The target was the sulfur carrier protein ThiS from a Gemmatimonadaceae bacterium: MMERAVSPDGVIPVVNGEERTVAAGSTIGDLLRELSVSADAVVVEHNREIVRDRTRLDSMVLATGDSVEIVHFVGGG

The starting binder was a nanobody (VHH): QVQLVESGGGLVQVGGSLRLSCVVSGSVEDLLLMGWYRQAPGKRREMVADIFDTGVINYAGSVKGRFTISRDNAKKTSYLQMNNVKPEDTGVYYCRLYSDGDYWGQGTQVTVSS

In silico complex, binder last:
Amino acid sequence: MMERAVSPDGVIPVVNGEERTVAAGSTIGDLLRELSVSADAVVVEHNREIVRDRTRLDSMVLATGDSVEIVHFVGGG
Amino acid sequence: QVQLVESGGGLVQVGGSLRLSCVVSGSVEDLLLMGWYRQAPGKRREMVADIFDTGVINYAGSVKGRFTISRDNAKKTSYLQMNNVKPEDTGVYYCRLYSDGDYWGQGTQVTVSS
Repeated sequence: MMERAVSPDGVIPVVNGEERTVAAGSTIGDLLRELSVSADAVVVEHNREIVRDRTRLDSMVLATGDSVEIVHFVGGG
Repeated sequence: QVQLVESGGGLVQVGGSLRLSCVVSGSVEDLLLMGWYRQAPGKRREMVADIFDTGVINYAGSVKGRFTISRDNAKKTSYLQMNNVKPEDTGVYYCRLYSDGDYWGQGTQVTVSS
């Protein structure tokens, strides 16, 4: 079930439709850095709401089940 | 209502230049991501270029070095400068806006002739 995918030291957001384990306390900004994605080169939707102020990305803590869409017309680059 | 209107399409000789414009009318919060796509007859619509509100730009490999995208936020307009055009650039060019929604223009025809 869901708990088999969750480690005690991580959370599992759904990123572009795929589950991804990140460390507990990770922000959306941390996620983008792990993916080697510049916040300036994407638009982020968090739980179906566009994050218009990119400075908030470093304060938005991820939880298991959060939906994060990283939007770019050209896939990844 | 938000509308995107392309202009500047037409006939252009191989190796020539053409400039496309896309004007956004109506109320949108931010012009977060503006782009251009194209579709040749019998082919899928493909991305050509995009430009973020931050100024970051991406190009499809097939147009890199020949096309330039730019935007004028005060005029709510994006531009696609097409230089050194090739027959494979023929198609309908659509502008796209991602903002409070995902919006498309009606398209403008570009035909490259020899």

The site combined hydrophobic target residues (V43, I50, V71, F73) with charged ones (D40, E45, R52, R54). Binder L32, L33, F52 and Y98 covered much of the hydrophobic surface, while binder E29 and D30 formed salt bridges with target R52. Numbering is sequential along each chain and follows no antibody scheme. All structures and binding effects were computed, and would need experiments to confirm them.

## Design 1

E29Y+M34V+F52Y made the modelled interaction stronger than at the start. In CDR2, Y52 kept the packing against target A41, V42 and V43, lost H72, and added a hydrogen bond to the A41 backbone. In CDR1, Y29 gave up the salt bridge but still lay against target R52, as aromatic rings often do with arginine. Binder position 34 only grazed target F73, before and after. The hydrogen bond may have helped, though no change was isolated. All three were carried forward.

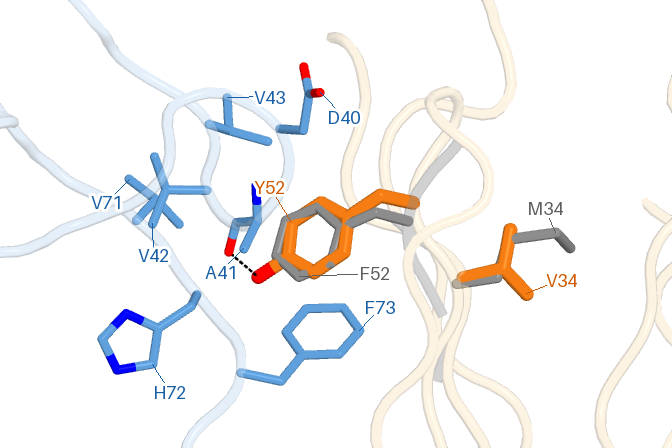
F52Y and M34V near target A41, V43 and F73, with old side chains gray, new ones orange and target residues blue. Each close-up shows one of several predicted models, with close polar atoms joined by dashes; the text counts only contacts that most of the models share.

## Design 2

With Y52F+V56T+Y98F, the modelled interface deteriorated relative to the best design so far. Removing both tyrosine hydroxyls cost the hydrogen bonds to target A41 and E45, although the rings stayed packed. Binder T56 gained a hydrogen bond to the target D40 backbone, apparently too little to compensate.

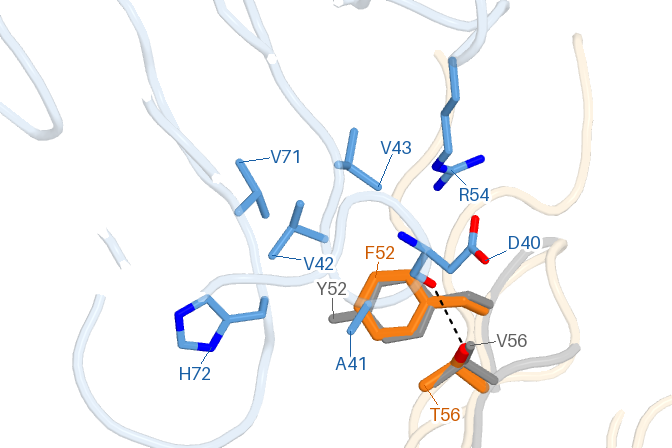
Y52F and V56T beside target D40, A41 and H72.

## Design 3

Y29V+L33I+T54E left the modelled interaction much weaker. The binder could not be placed reliably, so its new contacts were unknown. Binder T54 had hydrogen-bonded to the backbone of target D40, whose acidic side chain might repel a glutamate.

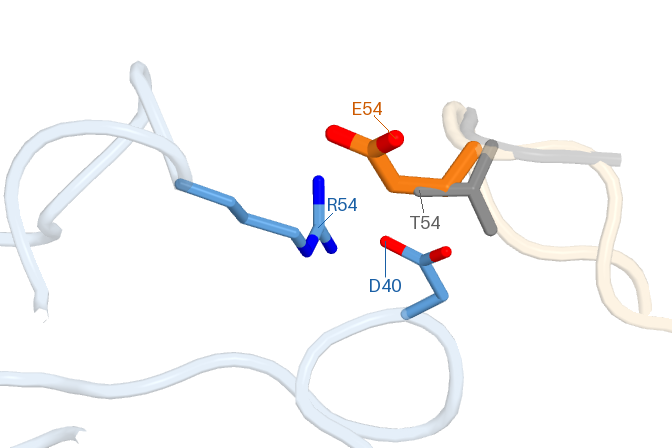
T54E laid onto the earlier pose, near target D40 and R54.

## Design 4

The modelled interface deteriorated sharply with Y29D+V34L. Binder D29 made no lasting contact where tyrosine had rested on target R52; perhaps aspartate was too short to form the original glutamate's salt bridge. Binder L34, like valine, only brushed target F73.

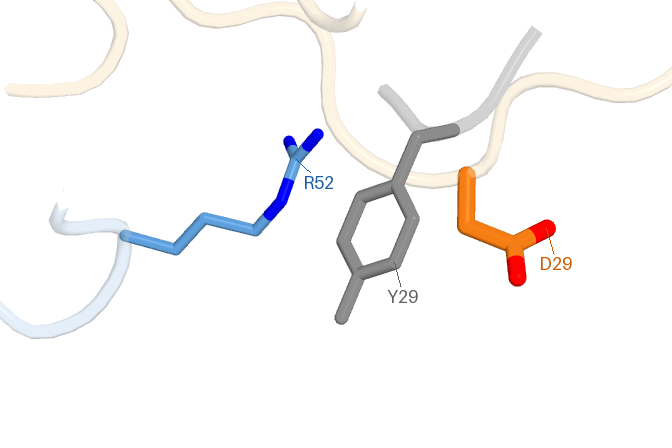
Y29D with target R52.

## Design 5

I57T+Y59T+S99E improved the modelled interface. In CDR3, S99 had scarcely reached target I50 and R52, whereas the longer, negatively charged E99 formed a salt bridge with R52. That was a plausible source of the gain, since binder positions 57 and 59 had no stable contacts before or after, but indirect effects remained possible. All three changes were kept.

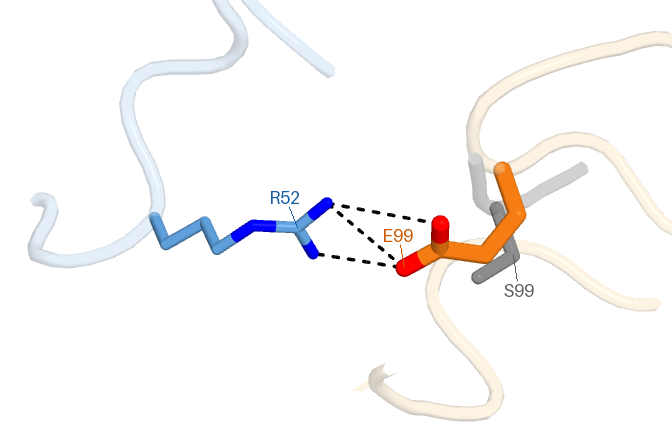
S99E with target R52.

## Design 6

Y52F+T54D+Y98F made the modelled interaction far weaker, and no dependable pose emerged. The changes removed the hydroxyls directed at target A41 and E45 and put an acid near target D40. Either could have contributed.

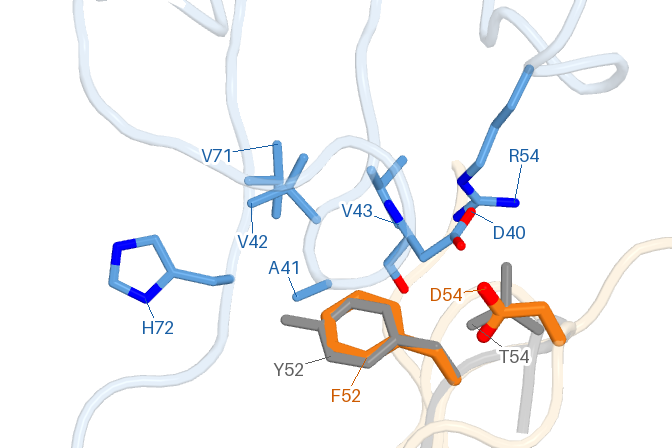
Y52F and T54D laid onto the earlier pose, near target D40, A41 and R54.

## Design 7

After Y29L+Y52W+R96V, the modelled interface deteriorated greatly, and the binder sat differently. Binder W52 left target A41, packing instead against V43, I50 and R52 and hydrogen-bonding to the R52 backbone. Binder positions 29 and 96 lost their hold on target R52 and F73, respectively. The bulkier indole may not have fitted the tyrosine's place.

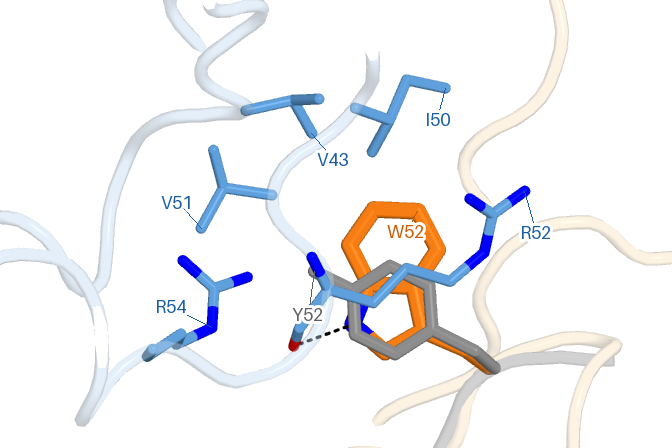
Y52W near target V43, I50 and R52, with the old binder laid onto the new pose.

## Design 8

The modelled interaction became much weaker with Y29K+D53L. The pose was uncertain, but leucine could not keep binder D53's salt bridge to target R54, and lysine would probably bring a like charge close to target R52.

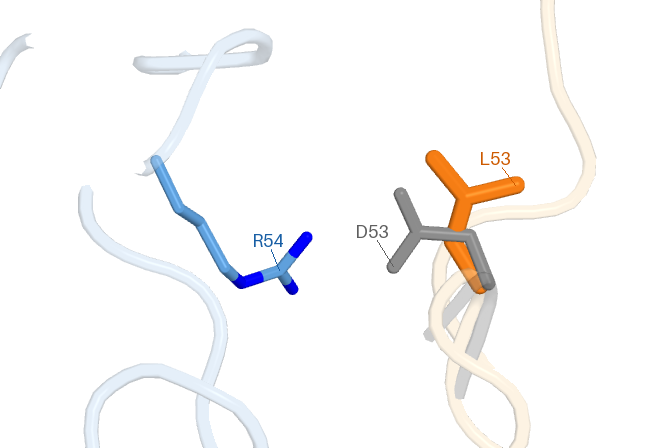
D53L laid onto the earlier pose, beside target R54.

## Design 9

Y29S+Y52L+E99S gave a far weaker modelled interaction. Binder L52 still touched target A41 and V42 but lost the backbone hydrogen bond and the V43 contact. Both serines only skimmed target R52. Binder D100 took over the salt bridge to that arginine, seemingly without offsetting the losses.

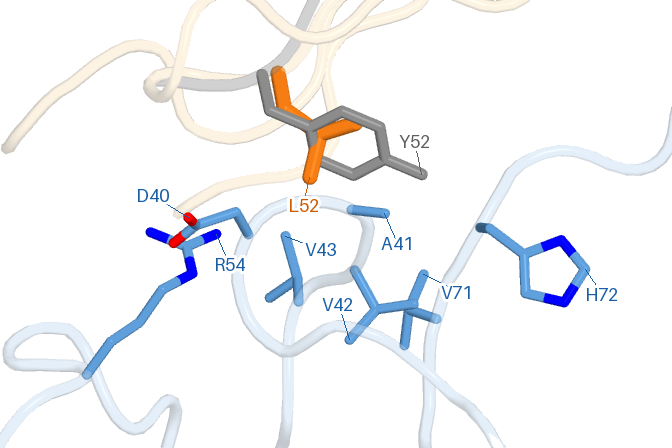
Y52L beside target A41, V42 and V43.

## Design 10

With L33Y+R96I+Y98R, the modelled interface deteriorated severely, leaving no trustworthy pose. All three original residues had pressed against target F73, and binder Y98 also contacted target V43, V71 and E45. Reshaping them together probably disrupted the fit around F73.

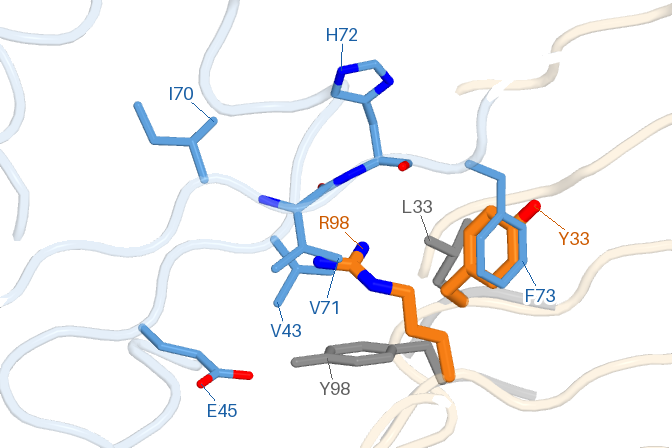
Y98R and L33Y laid onto the earlier pose, near target E45, V71 and F73.

## Design 11

L33I+V34A made the modelled interaction weaker. Binder I33 kept target F73 and added V43 and V71, while binder Y52 exchanged target V43 for H72. Binder position 34 remained marginal. The β-branched isoleucine may have nudged Y52, but the contacts did not clearly explain the result.

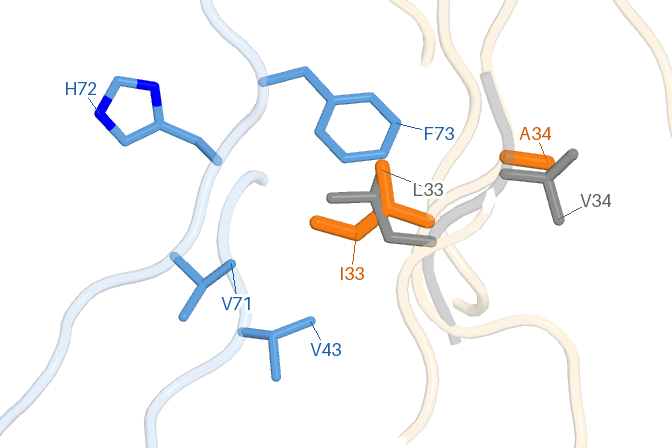
L33I and V34A near target V43, V71 and F73.

## Design 12

The modelled interface deteriorated markedly with E99R+D100T, and the binder's placement was unresolved. Reversing the charge at binder position 99 presumably turned attraction to target R52 into repulsion. Binder D100, previously just grazing target I50, could no longer offer a substitute acid.

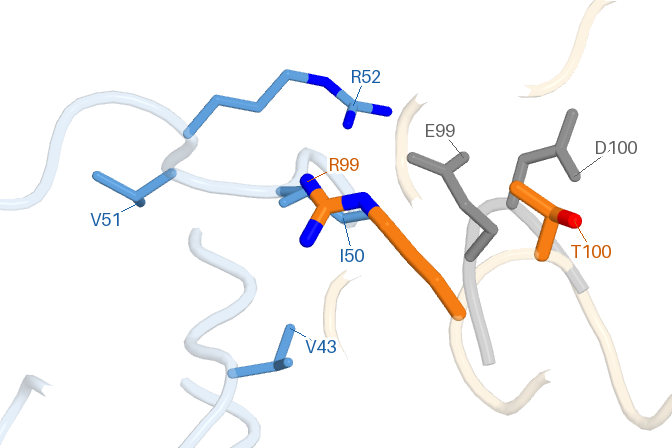
E99R and D100T laid onto the earlier pose, near target I50 and R52.

## Design 13

Y29F+V34D+Y98R produced a much weaker modelled interaction, without a reliable pose. Arginine replaced the binder ring lying on target V43, V71 and F73. Binder position 34 usually points into the nanobody core, so aspartate there might also have disturbed the fold.

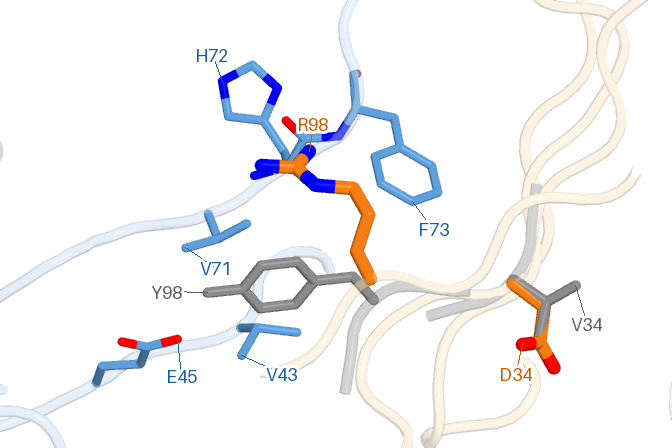
Y98R and V34D laid onto the earlier pose, near target V43, E45 and F73.

## Design 14

Under L33M+T54Y+Y98K, the modelled interface deteriorated steeply, and new contacts could not be assigned. Lysine could in principle pair with target E45, but lacked binder Y98's flat packing surface. Tyrosine may also have been too large for binder T54's place against target D40 and R54.

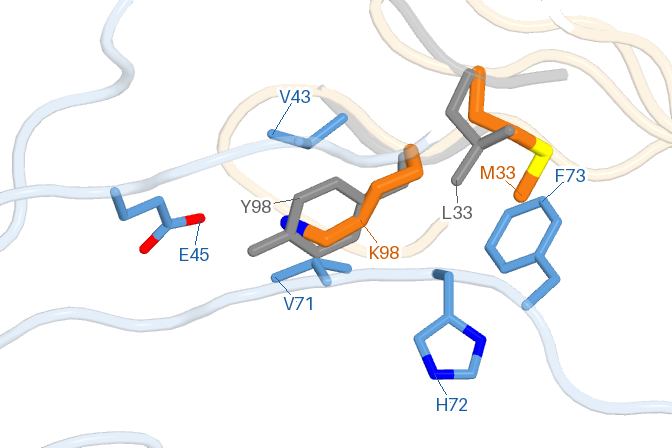
Y98K and L33M laid onto the earlier pose, near target E45, V71 and F73.

## Design 15

G35S+Y98R left the modelled interaction far weaker, with no settled pose. Binder G35 had hardly contacted target F73, so losing Y98's packing and hydrogen bond seemed the likelier cause, although crowding by serine could not be excluded.

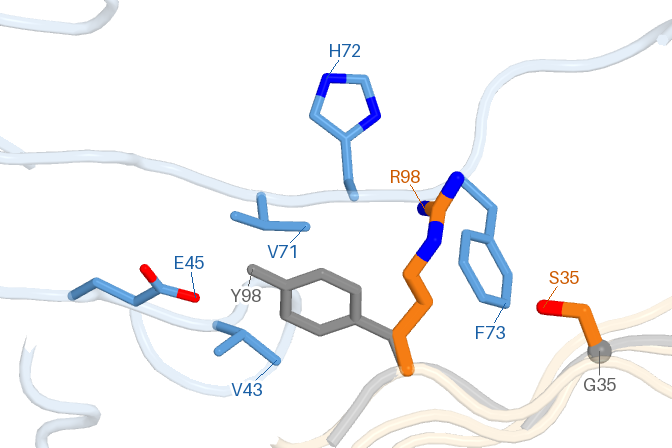
Y98R and G35S laid onto the earlier pose, near target V43, E45 and F73.

## Design 16

With D30G+V56Y, the modelled interface improved. Binder D30 no longer held its initial salt bridge, and glycine made no stable contact either. Binder Y56 lay against target D40 and A41, as valine had. A broader ring or a more flexible CDR1 might have helped, but the unchanged partners left the cause open. Both changes were kept.

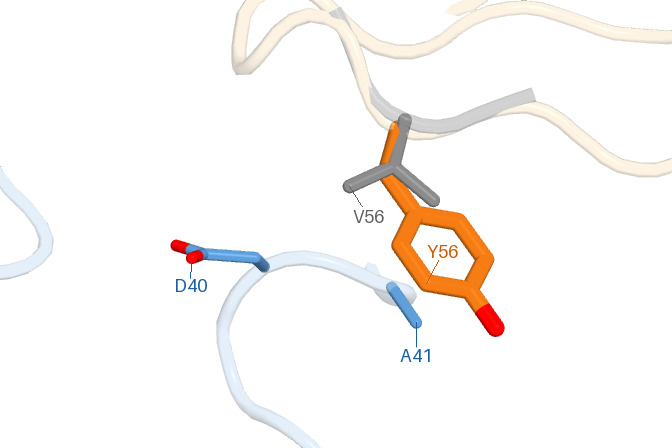
V56Y beside target D40 and A41.

## Final design and target preferences

Design 16 was the best overall: QVQLVESGGGLVQVGGSLRLSCVVSGSVYGLLLVGWYRQAPGKRREMVADIYDTGYTNTAGSVKGRFTISRDNAKKTSYLQMNNVKPEDTGVYYCRLYEDGDYWGQGTQVTVSS

It carried E29Y+D30G+M34V+F52Y+V56Y+I57T+Y59T+S99E. Its modelled interaction was much stronger than the starting binder's, and its interface was predicted with confidence.

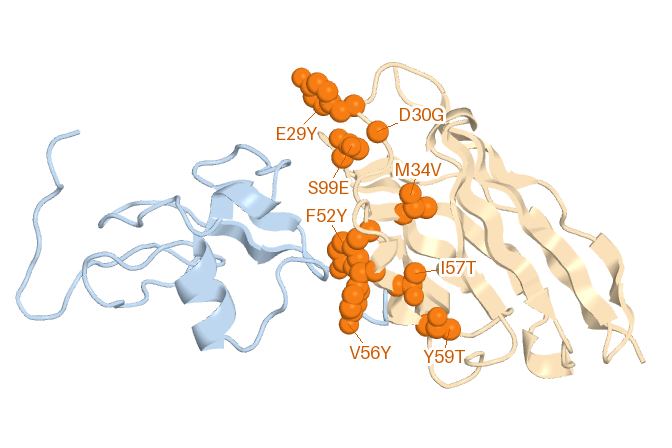
The whole final complex, with the target pale blue, the binder pale orange and side chains that differ from the start as orange spheres.

The predictions favored tyrosines at binder positions 52 and 98, each combining hydrophobic packing with a hydrogen bond, to the target A41 backbone and to target E45 respectively. Binder L32 covered target V43 and I50, while binder L33, M47, D50 and R96 joined Y98 around target F73.

For the target's arginines, the favored arrangement was binder E99 and Y29 at target R52, and binder D53 at target R54. Near target D40, it was a small, neutral hydrogen-bonding residue at binder position 54 and a tyrosine at 56.

Because changes always came in groups, these preferences remained inferences. The predictions disfavored designs that removed both hydroxyls at binder positions 52 and 98, put leucine or tryptophan at 52, placed a positive charge at 29, 98 or 99, introduced an acid or a bulky ring at 54, or replaced L33 or R96.